# Reading a nanobody interface on a GDSL esterase/lipase

The target, a GDSL esterase/lipase from Rhynchospora pubera: MERSVKFSLVELIDQGAKTVVVAGNIPIGCQPKYLIINGKSKGHSSYDPSTGCIEKYNRLSRHHNSLLLEAIKKLRIKYRDAKIIYADIYKPIIDFIRFPQRYGFTSKPLVVCCGTSHEFNWPGREYNWDLLRQCGTPNVTACQNPSTYVNWDGMCFTEATNRYVANSWLKGPYADPPILDASRHSLYGVAARYFLIELT

The starting nanobody: QVQLQESGGGLVQAGGSLRLSCAASGSIGRIIVSGWYRQAPGKEREFVAAIYSSGNTYYADSVKGRFTISRDNAKNTVYLQMNSLKPEDTAVYYCAVLVEGRGDTSYWGQGTQVTVSS

This is the structural model for those sequences.
């Protein structure tokens, strides 16, 4: 653990941050990577029928987010002069997958834009993703309209998805409080150092 | 970094068998997928077989029933047993692995030639 490069939320507030944004975890059971690696016949895995996602991994994400919210509640009491904002990425991603038409996601929600969907009988065909043939390599093609896809590849969201999430944090409803309501002048982003890196 | 070394290629008569090996070495993290691809002259590289960390295996239709992928986790080695070989199986065979990390990283071998004569 490298102490010299990482700020804790506490250290950032102690150094004068007045507003701090803390992002939760994504629904990891909806990532094409995990759907492919842990994909099973329906008799072996519990799937949410409204999303097609692996429920036990999404339950893990929700548990993590619940513990994070508990920690934020305690820190809000301790640091009453700071605004600590919870930014929810879990719920908007689930919403995009469950109700894709509302957001212009006209492609199947779990299918990736950059992939190899035209091959037969290979792992990840259902999601258009081959774990071993990543985007940017020969014969892996991007879709023509990425704004209609939730997922860019097996690990990353499209720009459209990220923009919808960011707007939901700025104006609500998926940040508590919404970022634009919380601060006008001294917003510090913790996202790059603590909790923002949404993928592992 | 991970280095992959394929072996076991060569010349074989139609109907024969070969076993390819792919040994991983170096700073080996957690390998979550190992696979074999092949490329015949003038054709695109195509999927042959894969084995996932879950134990699940997958095969291209053209090799299903004839080829078997397996692994030895203690040796960090993946194998492709190729039976009932046909001239159409002639290609350079590439091993690939996906190593789990902050951004998962794929590594590819240099390839081994398999030639099936009639």
């Amino acid at each position: 653990m490298e102490r010299s490069v990482k700020f804790s939320l506490v250290e950032l507030i102690d150094q004068g941050a007045k507003t701090v944004v803390v992002a939760g975890n994504i629904p990891i059971g909806c990532q094409p990577k995990y759907l492919i690696i842990n994909g099973k016949s329906k008799g072996h895995s519990s799937y949410d029928p409204s999303t097609g996602c692996i429920e036990k991994y999404n339950r893990l994400s929700r548990h993590h987010n619940s513990l994070l919210l508990e920690a934020i509640k305690k820190l809000r009491i301790k640091y009453r002069d700071a605004k600590i904002i919870y930014a929810d990425i879990y719920k908007p991603i689930i919403d995009f997958i469950r109700f894709p038409q509302r957001y212009g996601f006209t492609s199947k929600p779990l299918v990736v834009c950059c992939g190899t969907s035209h091959e037969f009988n290979w792992p990840g065909r259902e999601y258009n993703w081959d774990l071993l043939r990543q985007c940017g390599t020969p014969n892996v093609t991007a879709c023509q309209n990425p704004s209609t896809y939730v997922n860019w590849d097996g690990m990353c969201f499209t720009e459209a998805t990220n923009r919808y999430v960011a707007n939901s944090w700025l104006k609500g409803p998926y940040a508590d409080p919404p970022i634009l309501d919380a601060s006008r002048h001294s917003l510090y982003g913790v996202a790059a150092r603590y909790f923002l890196i949404e993928l592992t | 970094q991970v280095q992959l070394q394929e072996s076991g290629g060569g010349l074989v008569q139609a109907g024969g068998s070969l076993r390819l090996s792919c040994a991983a070495s170096g700073s080996i993290g957690r390998i979550i997928v190992s696979g074999w691809y092949r490329q015949a002259p003038g054709k695109e590289r195509e999927f042959v077989a894969a084995i996932y960390s879950s134990g699940n295996t997958y095969y291209a239709d053209s090799v299903k029933g004839r080829f078997t992928i397996s692994r030895d986790n203690a040796k960090n080695t993946v194998y492709l047993q190729m039976n009932s070989l046909k001239p159409e199986d002639t290609a350079v065979y590439y091993c690939a692995v996906l190593v789990e990390g902050r951004g998962d990283t794929s590594y590819w071998g240099q390839g081994t030639q398999v030639t099936v004569s009639s």

The site combines target helix residues K33, I36 and I37 with loops that include S41–K42, W122–P123, D130–Q134 and D153–C156. Numbering runs sequentially along each chain, without an antibody scheme.

All structures and binding effects here come from a prediction model, not from laboratory tests. Each step mutates the template, the best design so far, and is compared with it. Mutations are always in the binder.

## The binding loops and the hydrophobic patch

Step 1 is S54D/N56R/E100K. In CDR2, S54 and N56 graze target I37, while CDR3's E100 grazes target K33. Where these mutations are made, predicted affinity climbs, and this design becomes the template. R56 hydrogen-bonds to the target's I37 backbone, while D54 and K100 find no stable partner. The longer reach of arginine may help, but the three mutations share the credit.

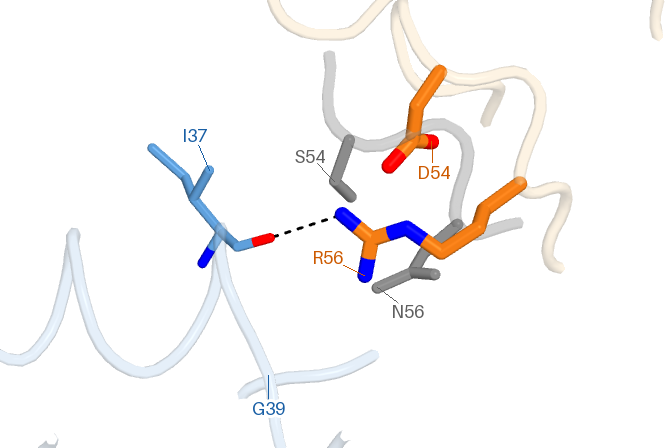
N56R and S54D near target I37 and G39, with old side chains gray, new ones orange and target residues blue. Each close-up shows one of several predicted models, with close polar atoms joined by dashes; the description keeps to bonds found in a majority of the models.

Step 2 is A50V/A96F/L98I. The original residues rest against target W122, L132 and L131, respectively. For this combination, predicted binding is far lower. The model finds no reliable pose, so there are no new contacts to read. Added bulk or branching may crowd this hydrophobic patch.

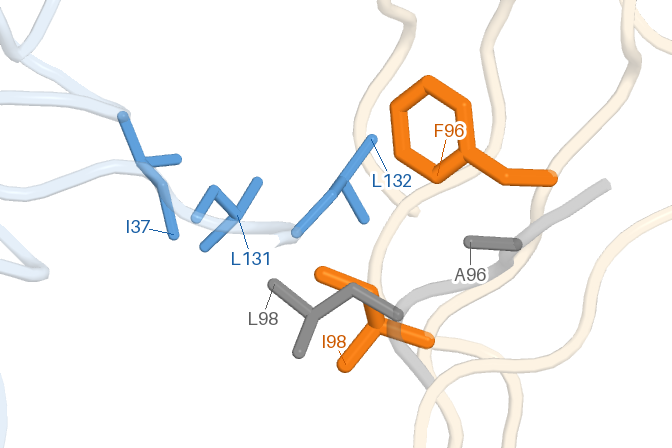
L98I and A96F with target I37, L131 and L132.

Step 3 is G103R, at a CDR3 glycine with no stable target contact. It is likely a large improvement, and becomes the template. R103 forms a salt bridge with target D153 and lies against M155. Arginine seems suited to both, offering a positive tip to the carboxylate and a hydrocarbon stem to the methionine. Across the interface, binder Y58 gains a hydrogen bond to the target's S41 backbone.

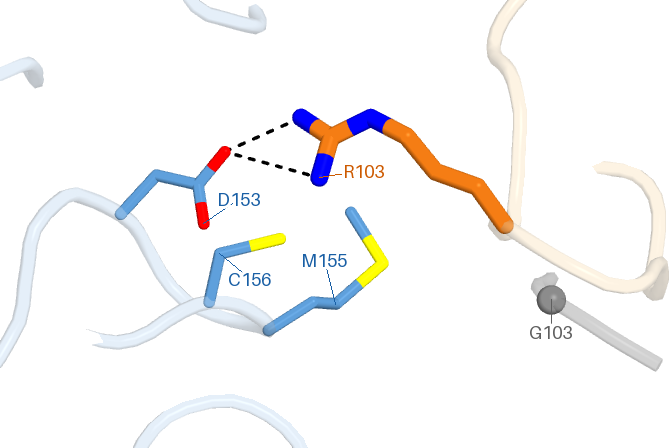
G103R with target D153, M155 and C156.

## The L131–Q134 loop and its surroundings

Step 4 is V33A/Y52L/S106T. V33 touches target L131 and L132, and Y52 touches I37 and L131. S106 hydrogen-bonds to the target's L132 backbone and, through both backbone and side chain, to Q134. If we introduce these mutations, we see looser predicted binding. A33 and L52 barely reach the leucines, and T106 loses its side-chain bond to Q134. Thinner packing plausibly contributes, though no mutation is isolated.

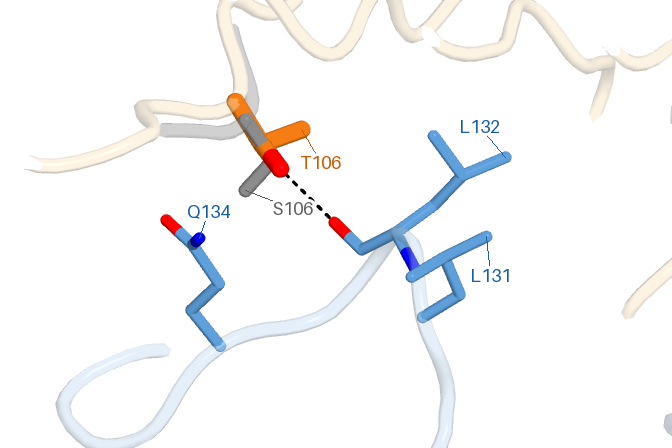
S106T with target L131, L132 and Q134.

Step 5, S106N, changes only that serine beside target L132 and Q134. Where it is made, modelled affinity drops sharply. N106 still hydrogen-bonds to both residues, but its own backbone no longer bonds to Q134, and binder Y58 loses its bond to S41. The larger amide may nudge the binder out of register, so polarity alone seems insufficient.

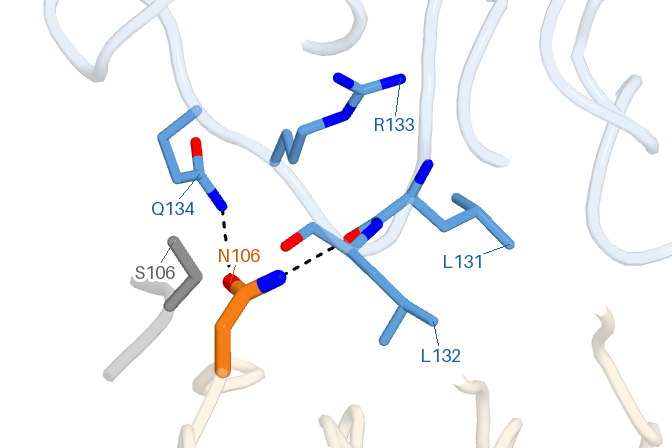
S106N beside target L131 through Q134.

## CDR2 aromatics and CDR3 charges

Step 6 is Y58N. The tyrosine bonds to the target's S41 backbone and lies against S41, W122 and P123. For Y58N, predicted binding is lower. Asparagine retains only P123, probably because it is too short to span both target loops.

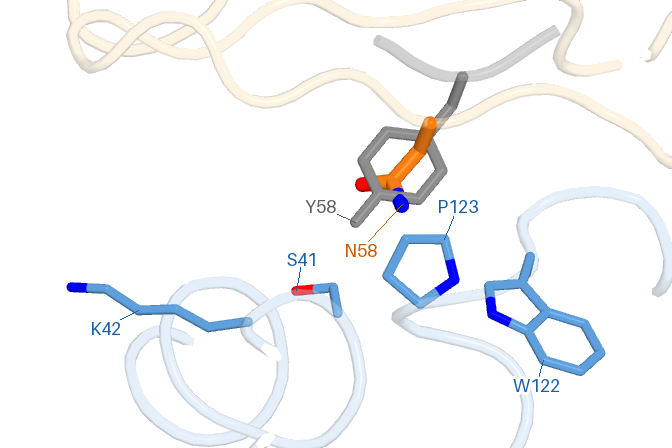
Y58N with target S41, K42, W122 and P123.

Step 7 is V97Y/L98M/D104F. V97 grazes target L132 and L98 touches L131. D104 forms a salt bridge with target K33, makes a backbone bond to Q134 and touches M155. This set is likely a major setback, and no dependable pose emerges. Phenylalanine cannot pair with lysine as aspartate does, but either other mutation could also be responsible.

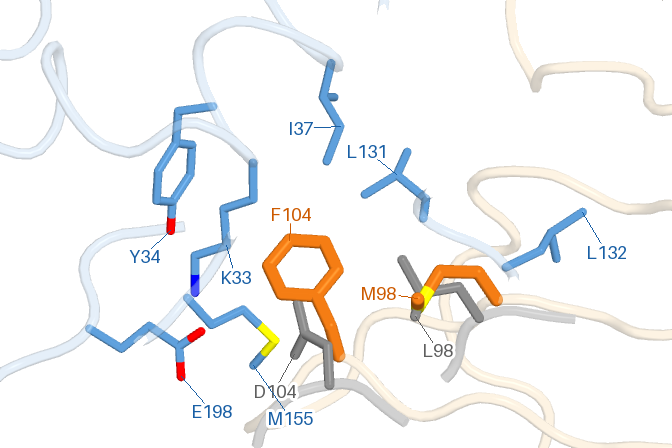
D104F and L98M with target residues including K33, L131 and M155.

Step 8 is Y52W/V97M/K100H. Y52 rests on target I37 and L131, and V97 skims L132. In this template, K100 pairs with target E198 while sitting near the like-charged K33. If we introduce these mutations, the model gives looser binding. W52 adds contacts with I36 and W122, M97 still only skims L132, and H100 has no stable partner. The lost salt bridge may outweigh the broader aromatic contact.

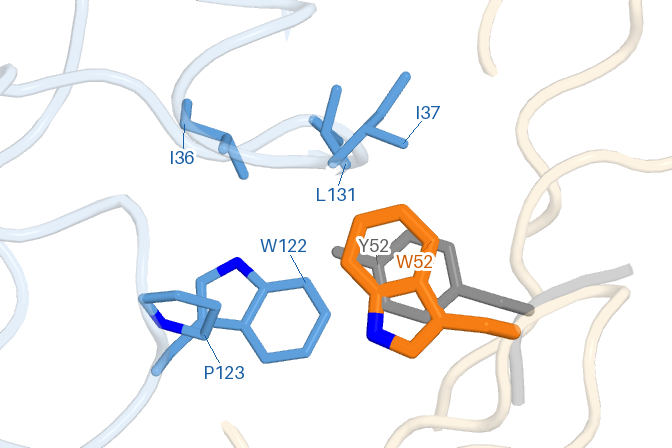
Y52W with target I36, I37, W122, P123 and L131.

Step 9 is Y52L/Y58V/S106Q. It replaces the tyrosines that cover target I37, L131, W122 and P123, along with the serine bonded to L132 and Q134. Where these mutations are made, computed affinity falls steeply. No credible pose remains, perhaps because several supports change at once.

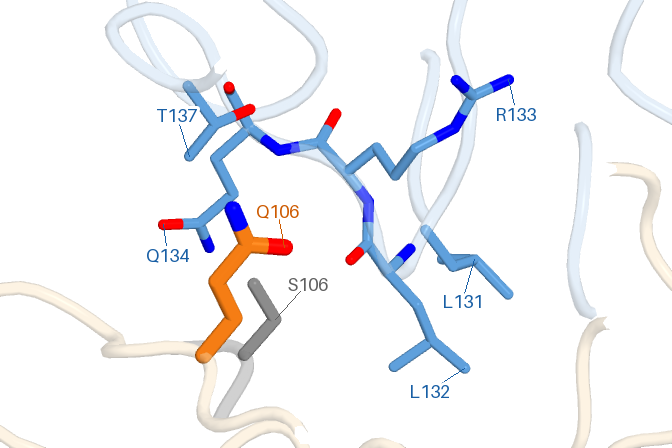
S106Q with target L131 through Q134 and T137.

Step 10 is G35F/R103Q/D104S. G35 barely meets target L132, while R103 and D104 form salt bridges with target D153 and K33. For this trio, predicted binding is much lower. The pose shifts and both bridges disappear. F35 presses on L132, while binder V33 loses both L131 and L132. Lost charge pairing and added bulk are both plausible causes.

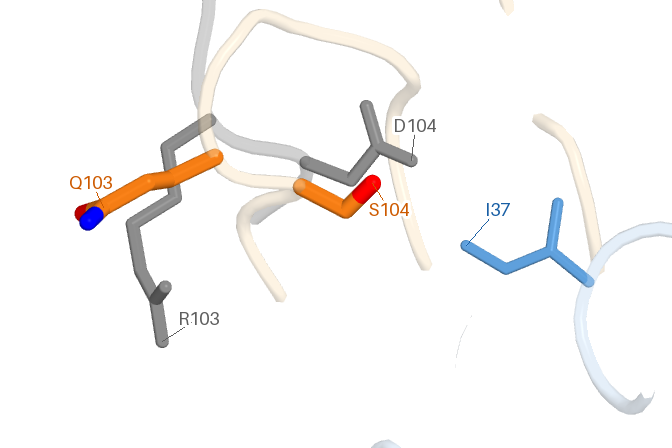
D104S and R103Q near target I37, with the old binder laid onto the new pose.

## The S41–K42 edge and the surface around L132

Step 11 is D54S/T105S/S106G. In this template D54 forms a salt bridge with target K42, T105 brushes Q134, and S106 bonds to L132 and Q134. The combination is likely a severe setback, with no trustworthy pose. Removing both a carboxylate and the hydroxyl at 106 may leave too little polar anchoring.

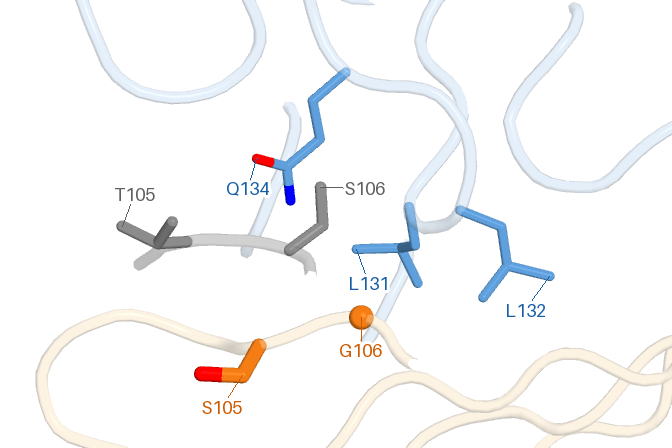
S106G and T105S with target L131, L132 and Q134.

Step 12, R56N, restores the starting residue. R56 hydrogen-bonds to target S41 and the I37 backbone, and lies against K42 despite their like charges. If we introduce R56N, we see far looser predicted binding. N56 only brushes K42, and binder Y58 loses its bond to S41. This single mutation suggests that arginine's reach and hydrogen bonds outweigh the nearby repulsion.

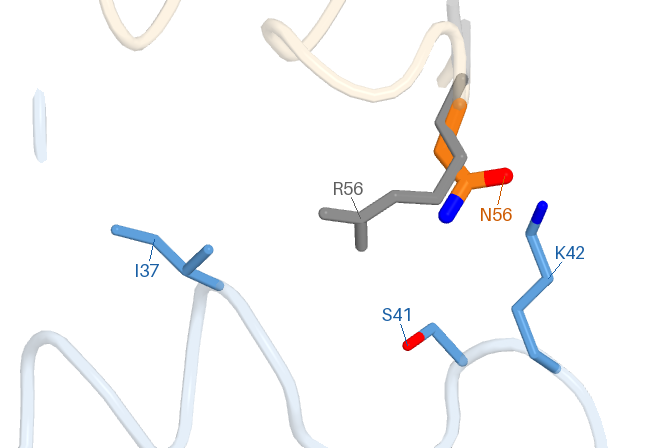
R56N with target I37, S41 and K42.

Step 13, S106L, returns to the serine bonded to target L132 and Q134. Where it is made, predicted affinity plunges. L106 touches L132 but makes no hydrogen bonds, and binder F47 and A50 leave target W122. A larger, nonpolar side chain apparently disturbs the seating well beyond its own position.

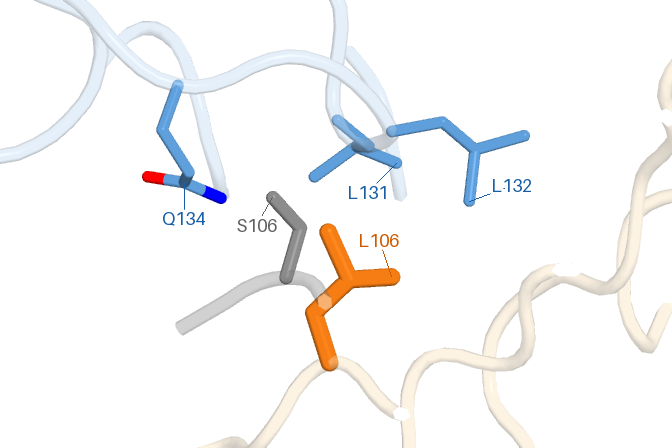
S106L with target L131, L132 and Q134.

Step 14 is G35N, at the CDR1 glycine that scarcely touches target L132. For G35N, computed binding is far lower. N35 now contacts L132, but binder V33 loses L131 and A50 loses W122. As with phenylalanine in step 10, a side chain here may take up room that the target needs.

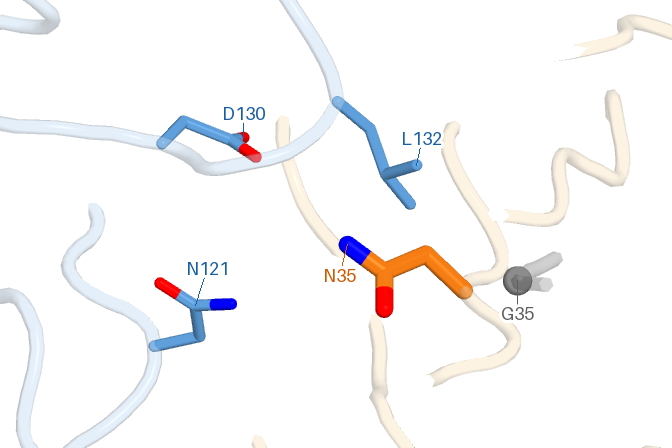
G35N with target N121, D130 and L132.

Step 15 is I32T/A96I/S106R. I32 grazes target I37, A96 rests on L132, and S106 bonds to L132 and Q134. This set is likely a large setback, and the model settles on no reliable pose. Enlarging two small residues beside L132 could cause crowding, though the mutations cannot be separated.

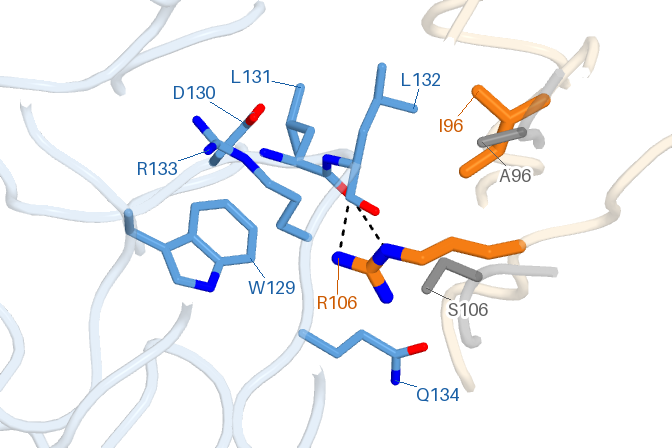
S106R and A96I beside target W129 through Q134.

Step 16 is Y58L, at the tyrosine spanning target S41, W122 and P123. If we introduce it, we see much looser modelled binding. L58 keeps W122 and P123 but loses S41, and binder R103 loses M155. Like asparagine, leucine appears unable to link both loops. The contacts do not explain why its predicted penalty is larger.

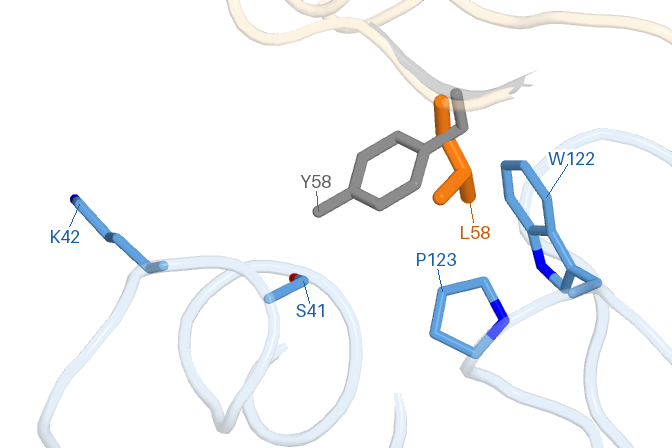
Y58L with target S41, K42, W122 and P123.

## What this target wants

The best design is the template from step 3, carrying S54D/N56R/E100K/G103R: QVQLQESGGGLVQAGGSLRLSCAASGSIGRIIVSGWYRQAPGKEREFVAAIYSDGRTYYADSVKGRFTISRDNAKNTVYLQMNSLKPEDTAVYYCAVLVKGRRDTSYWGQGTQVTVSS

Its predicted binding is far better than that of the start, with moderate confidence in the modelled interface.

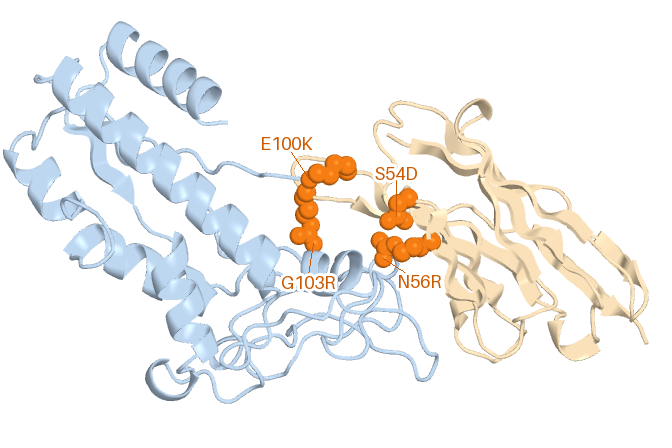
The final complex, with the target pale blue, the binder pale orange and side chains that differ from the start as orange spheres.

The predictions favor a close hydrophobic fit on target L131, L132 and W122, supplied by binder V33, Y37, F47, A50, Y52, A96, L98 and W108. Single mutations give the clearest guidance on the rest. They favor arginine at binder 103 to reach target D153 and M155, arginine at 56 to bond with I37 and S41, and tyrosine at 58 to link S41 with W122 and P123. Near target L132, they favor glycine at binder 35 and a small, hydrogen-bonding serine at 106.

Binder D54, K100 and D104 pair with target K42, E198 and K33, respectively, although their value is tested only in combinations. The predictions argue against removing these charges, shortening the side chains at binder 56 and 58, or adding bulk around target L132, even when that bulk makes a new contact.